# Side chains at the interface of a CheW minibinder

The target was the chemotaxis protein CheW: MDISLRSDDQLLEIIAFMLHDQQFCVRTISIREIRGWGPVTPLPHTPPEVMGVMNLRGSVIPIVDLAIKLEMPPAQTTERSAIVVTHVRGRTIGLMVDRVSDILSVSASDLQAVPAAAGLSTSGYAEGIFARGKDMICFLNLDGIFASNAAEAWEDVA

The starting design was an 82-residue minibinder: SYKPKTKNQGRIRVAMLLARLKELEEKEEDDEEDEEEKREIKKEIREILKEGRGQIEYFVGVESDEELDEAIERYFEYYRRQ

Binder helix 1 lay across a largely hydrophobic CheW surface that included Phe24, Met72, Leu120, Ile129, Met136 and Cys138. The binder's N-terminal loop met target Glu71 to Pro73, while a later loop and helix 3 touched the target stretch from Ala113 to Ala118.

All structures and effects described here are a model's predictions, not verified by measurement. Each mutant was built from, and compared with, the best design so far, called the baseline. Mutations always refer to the binder.

## 1. p.Lys5Gln

The mutation p.Lys5Gln left predicted binding about the same. Both side chains rested against target Pro73, suggesting that this loop contact did not need a positive charge. The baseline kept Lys5.

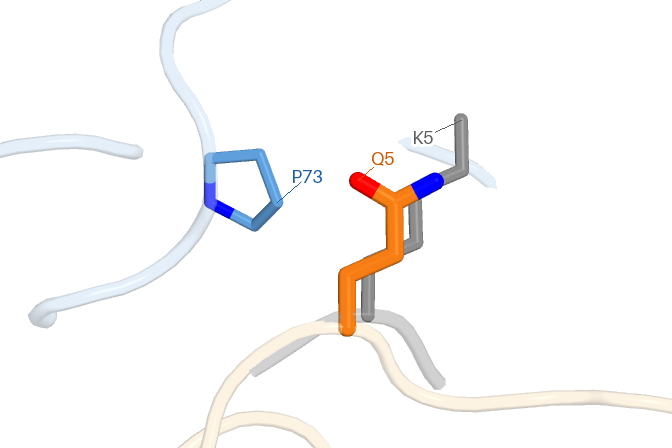
The p.Lys5Gln site, with the old side chain in gray, the new one in orange and target Pro73 in blue. In every panel, a dashed line is a polar contact in that particular model; only those that persist from model to model count as bonds in the text.

## 2. p.Ile56Thr

With p.Ile56Thr, the design was about as likely to bind, by the model. Isoleucine in this loop had touched target Ala118, and the smaller, more polar threonine touched Ala117 instead. One small contact apparently replaced another, and the mutation was not kept.

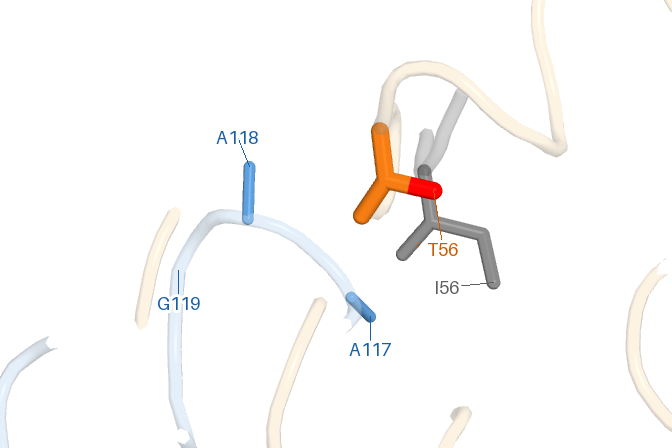
The p.Ile56Thr site beside target Ala117, Ala118 and Gly119.

## 3. p.Gln9Val, p.Ile12Met and p.Glu37Arg

Combining p.Gln9Val, p.Ile12Met and p.Glu37Arg gave a far poorer predicted binder. In helix 1, Gln9 had lain against target Met72 and Pro73, and Ile12 against target Gln22, Phe24, Met72 and Leu120. Glu37, in helix 2, had only grazed target Lys134. The model could not place the mutant reliably. Disturbed helix 1 packing was a plausible cause, but no single mutation could be blamed.

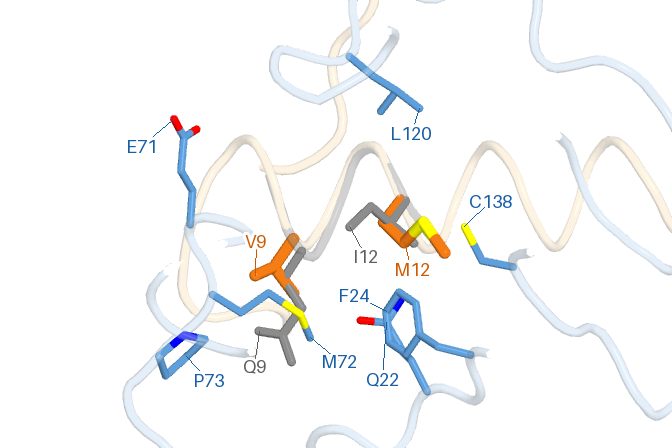
Mutations p.Ile12Met and p.Gln9Val laid onto the baseline pose, near target Gln22, Phe24, Met72 and Pro73.

## 4. p.Arg11Met

Predicted binding was weaker after p.Arg11Met. Arg11, in helix 1, had only brushed target Gly119 and Leu120, and the mutant's position on CheW was uncertain. Such light contacts did not explain the loss.

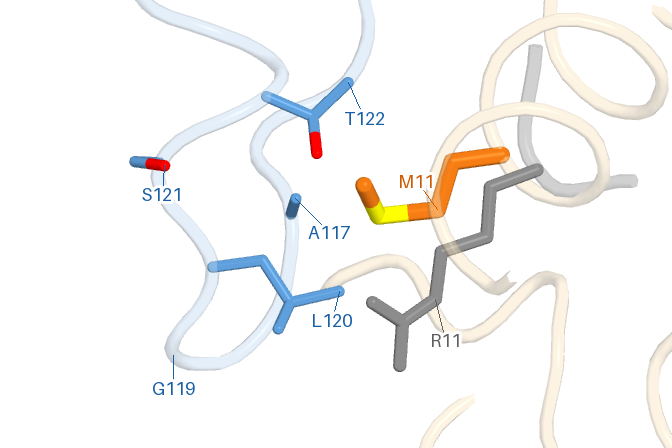
The p.Arg11Met site near target Gly119, Leu120 and Ser121.

## 5. p.Arg20Pro

The p.Arg20Pro mutant was expected to be a much weaker binder. Binder Arg20 had hydrogen-bonded to the backbone of target Gly133 and leaned on Met136. Proline cannot donate that bond and tends to distort helices, and either effect might explain why no dependable complex emerged.

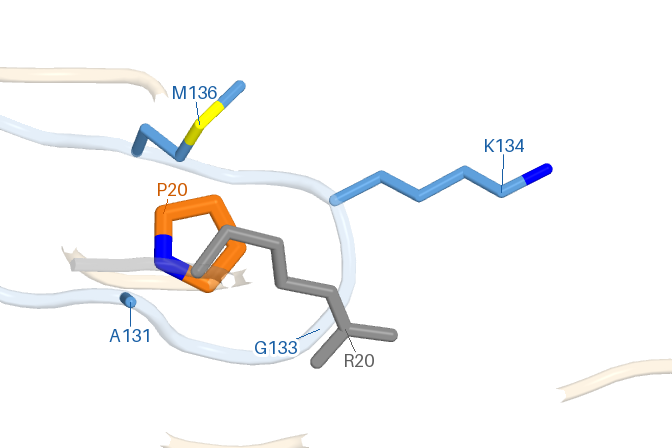
Mutation p.Arg20Pro laid onto the baseline pose, near target Gly133, Lys134 and Met136.

## 6. p.Ala19Met, p.Glu23Gly and p.Glu57Gln

Together, p.Ala19Met, p.Glu23Gly and p.Glu57Gln made binding far less likely, by the model. Binder Ala19 had sat against target Ile129 and binder Glu23 against target Ala131, while loop residue Glu57 scarcely reached target Ala117. Methionine may have crowded the interface, or glycine loosened helix 1, but these effects were not separated, and the mutant had no reliable placement.

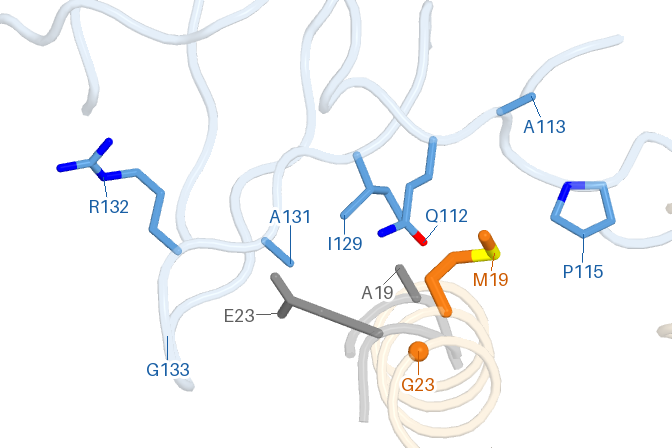
Mutations p.Ala19Met and p.Glu23Gly beside target Gln112, Ile129 and Ala131.

## 7. p.Ile12Val

The mutation p.Ile12Val produced a poorer predicted binder. Isoleucine had reached target Gln22, Phe24, Met72 and Leu120. Valine, one carbon smaller, probably filled this mostly hydrophobic site less well, although its contacts could not be assigned with confidence. The starting design remained the baseline.

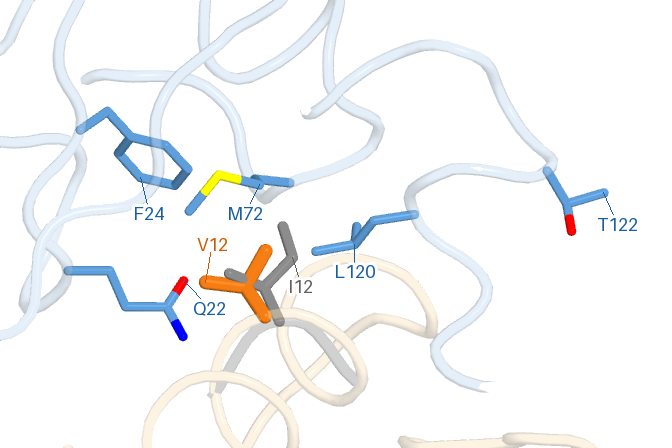
The p.Ile12Val site among target Gln22, Phe24, Met72 and Leu120.

## 8. p.Ile12Phe

The mutation p.Ile12Phe produced a far better predicted binder. Phenylalanine kept the contacts with target Phe24 and Met72, and exchanged Gln22 and Leu120 for Leu70, Tyr125 and Cys138. Binder Met16 also gained contact with target Phe24, and binder Ile56 with target Ala117. The large nonpolar ring probably filled space that isoleucine and valine left empty. This mutant became the baseline.

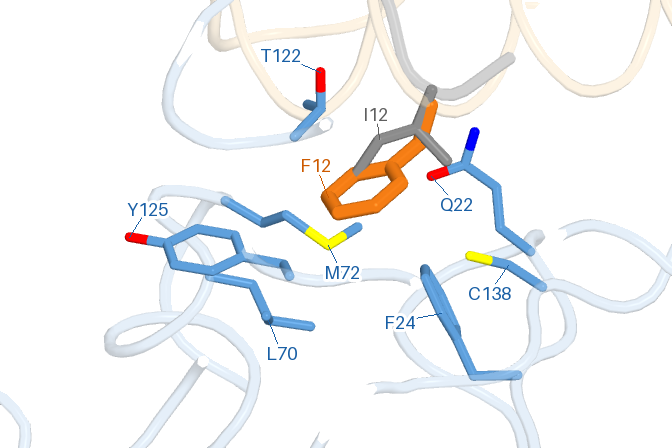
The p.Ile12Phe site among target Phe24, Leu70, Met72, Tyr125 and Cys138.

## 9. p.Asn8Asp, p.Glu23Asp and p.Tyr58Thr

With p.Asn8Asp, p.Glu23Asp and p.Tyr58Thr, predicted binding was much weaker. Asn8, in helix 1, had hydrogen-bonded to the backbone of target Leu70 and rested on Glu71, whereas binder Glu23 and Tyr58 had made only glancing contacts. The mutant could not be positioned reliably, and this combination alone could not show which change mattered.

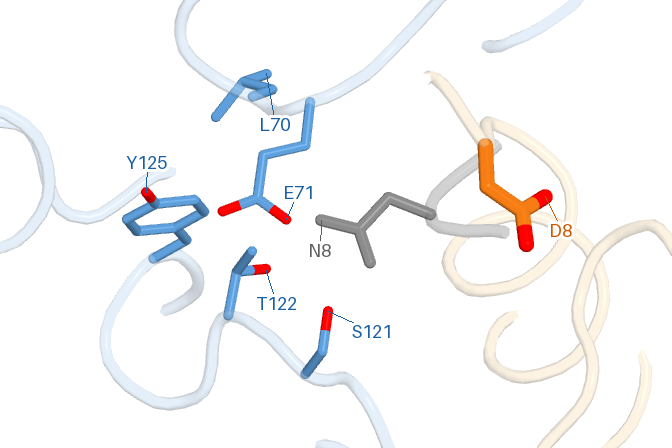
The p.Asn8Asp site of the triple mutant, near target Leu70, Glu71 and Tyr125.

## 10. p.Asn8Asp

On its own, p.Asn8Asp gave a far poorer predicted binder, so it could account for the preceding result. Again no trustworthy complex emerged. Aspartate resembles asparagine in shape but cannot donate a hydrogen bond to the backbone of target Leu70, and its charge may also have repelled target Glu71. Asn8 stayed.

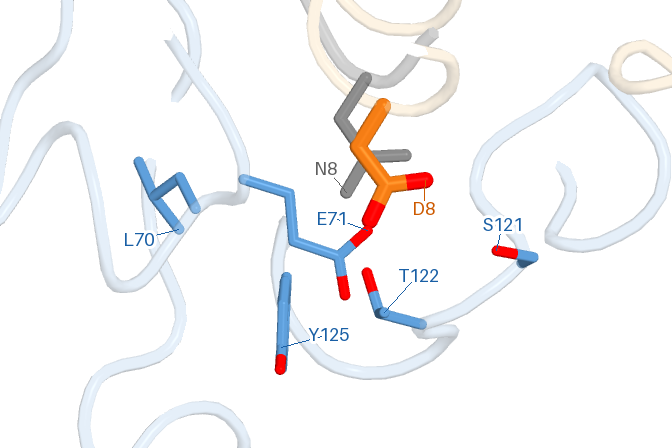
The single mutation p.Asn8Asp near target Leu70, Glu71 and Tyr125.

## 11. p.Arg74Lys

Predicted binding was essentially unchanged by p.Arg74Lys. Neither side chain made lasting contact with CheW from this helix 3 position, and both are positively charged. The baseline kept Arg74.

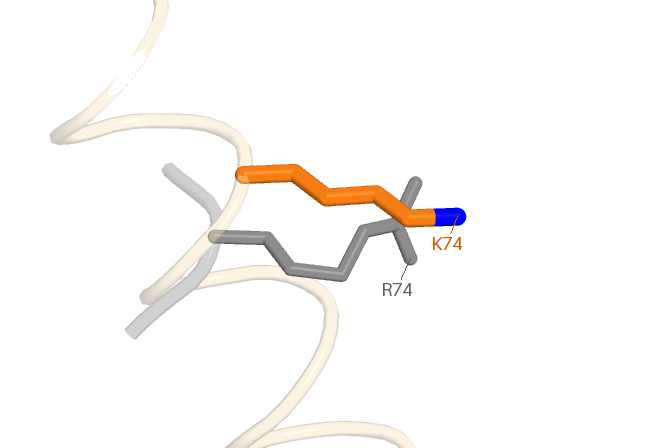
The p.Arg74Lys site, with no target residue close enough to be drawn.

## 12. p.Phe12Tyr

The p.Phe12Tyr mutant was expected to be a weaker binder. Tyrosine still met target Phe24, Leu70 and Met72, reached Leu120 and hydrogen-bonded to the Leu70 backbone, but it lost Tyr125 and Cys138. The cost of burying a polar hydroxyl, or the shifted packing, may have outweighed both that bond and a new one from binder Asn8 to target Glu71. Phe12 was retained.

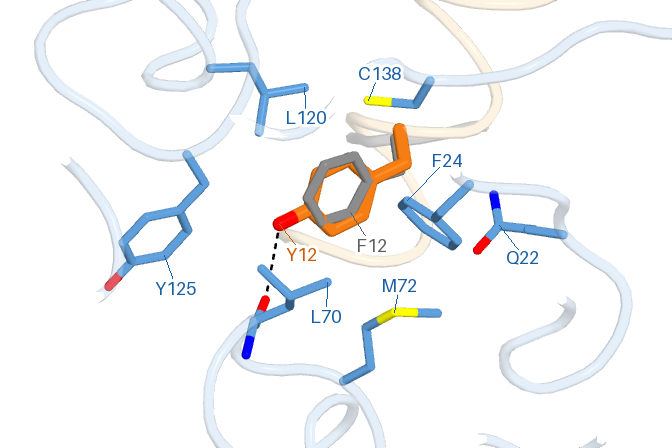
The p.Phe12Tyr site among target Phe24, Leu70, Met72, Leu120 and Tyr125.

## 13. p.Ala15Phe

After p.Ala15Phe, binding was about as likely as before, by the model. Alanine in helix 1 had touched target Pro115, whereas phenylalanine reached Val114 and Ile129. Other contacts appeared, including binder Tyr78 with target Pro115, but binder Ile56 lost target Ala117. The site seemed to accept bulk without rewarding it, and Ala15 stayed.

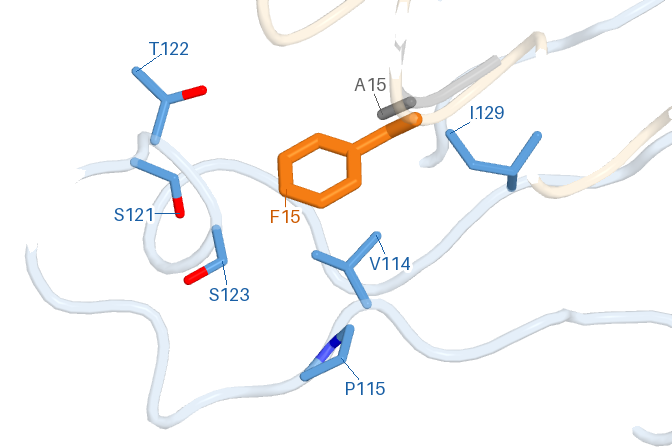
The p.Ala15Phe site beside target Val114, Pro115 and Ile129.

## 14. p.Glu23Leu, p.Tyr75Gln and p.Tyr79Val

Combining p.Glu23Leu, p.Tyr75Gln and p.Tyr79Val gave a better predicted binder. Binder Leu23 settled against target Gln112 and Met136, which glutamate had only skimmed. In helix 3, position 75 gave up its packing against target Pro115, and position 79 its hydrogen bond to the backbone of target Ala113. Binder Arg20 lost its bond to target Gly133 and lay near the like charge of Lys134.

Nonpolar packing by leucine may have outweighed these losses, although that mutation was not tested alone. All three entered the baseline.

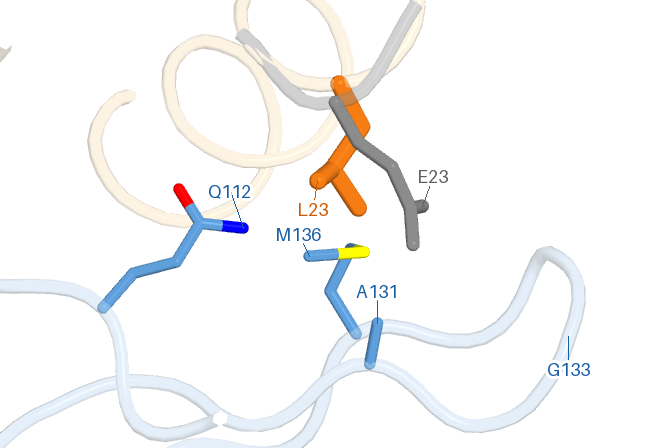
The p.Glu23Leu site beside target Gln112, Ala131, Gly133 and Met136.

## 15. p.Arg20Asp, p.Leu23Met and p.Tyr58Met

The mutant carrying p.Arg20Asp, p.Leu23Met and p.Tyr58Met was far less likely to bind, by the model. Binder Arg20 and Leu23 had both pressed on target Met136, and binder Tyr58 on target Ala117. The new contacts were uncertain. Aspartate might have complemented target Lys134 in charge, yet been too short to replace arginine's packing. Its effect could not be separated from the others.

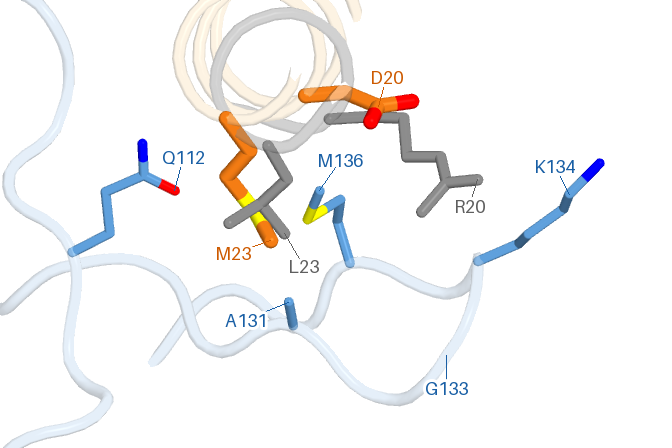
Mutations p.Leu23Met and p.Arg20Asp near target Gln112, Lys134 and Met136.

## 16. p.Phe12Arg

With p.Phe12Arg, predicted binding became much weaker. Phenylalanine had nestled among target Phe24, Leu70, Met72, Leu120, Tyr125 and Cys138. The model found no convincing arrangement for the mutant, probably because burying a charge among such nonpolar neighbors is costly.

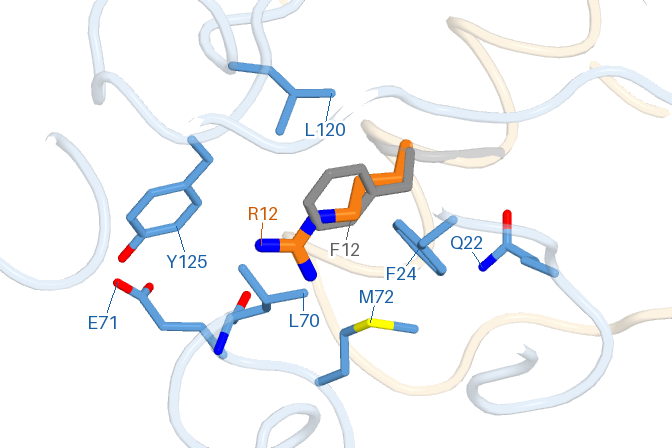
Mutation p.Phe12Arg laid onto the baseline pose, among target Phe24, Leu70, Met72 and Tyr125.

## 17. p.Ile56Asn

The p.Ile56Asn mutant was expected to be a stronger binder. Isoleucine had hardly reached target Ala117, whereas asparagine hydrogen-bonded to the backbones of Ala117 and Ala118. Binder Val14, Leu18 and Tyr58 gained packing along the same stretch, although binder Arg13 and Tyr78 lost contacts. Since threonine had made no difference in an earlier baseline, the amide's reach and geometry probably mattered more than polarity alone. Asn56 was carried forward.

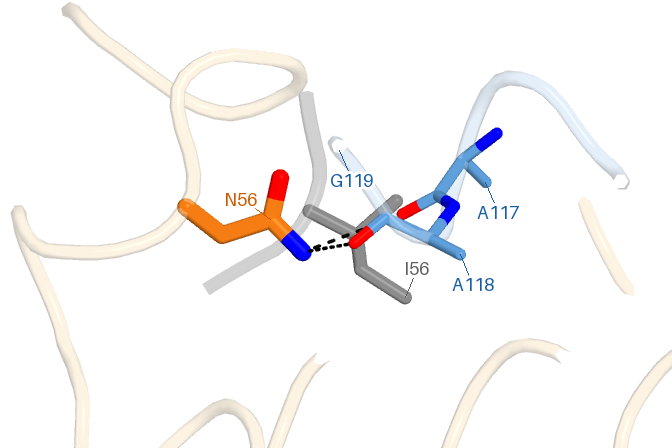
The p.Ile56Asn site beside target Ala117, Ala118 and Gly119.

## 18. p.Gln75Tyr

The reversion p.Gln75Tyr left predicted binding about the same. Tyrosine kept glutamine's contact with target Ala117, added Pro115 and hydrogen-bonded to the Ala116 backbone. However, binder Asn56 lost its bond to target Ala118, and binder Arg11 its packing there. Gains and losses may have cancelled, and Gln75 stayed.

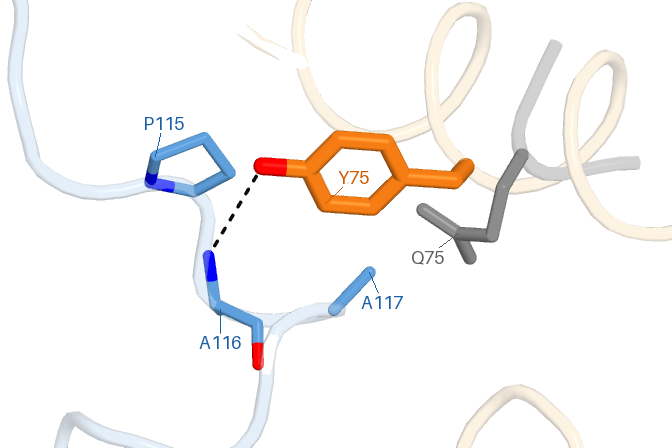
The p.Gln75Tyr site beside target Pro115, Ala116 and Ala117.

## The final design

Mutant 17 was the best overall and a far better predicted binder than the start, with a confidently modelled interface. It carried p.Ile12Phe, p.Glu23Leu, p.Ile56Asn, p.Tyr75Gln and p.Tyr79Val.

Its sequence was: SYKPKTKNQGRFRVAMLLARLKLLEEKEEDDEEDEEEKREIKKEIREILKEGRGQNEYFVGVESDEELDEAIERQFEYVRRQ

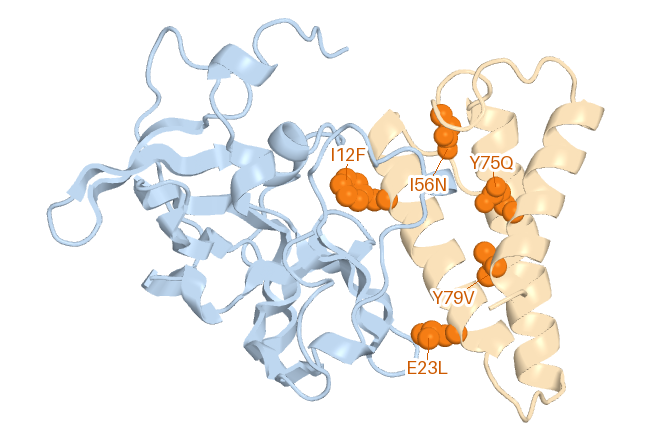
The whole final complex, with CheW in pale blue, the binder in pale orange and side chains that differ from the start as orange spheres.

## What CheW wants from a binder

The predictions favored an interface carried by helix 1, with phenylalanine at binder position 12 in the hydrophobic site around target Phe24, Leu70 and Met72. They also favored neutral amides facing the target's backbone: binder Asn8 at target Leu70, and binder Asn56 at target Ala117 and Ala118. Around target Met136, the preferred design offered binder Met16, Arg20 and Leu23, although support for leucine came only from a combined mutant. Binder positions 5, 15, 74 and 75 tolerated the alternatives tried.

The predictions argued against a smaller, hydroxyl-bearing or charged side chain at position 12, aspartate at 8, methionine at 11 and proline at 20. An added hydrogen bond or larger ring did not by itself strengthen predicted binding, so each is best judged alongside the contacts it displaces.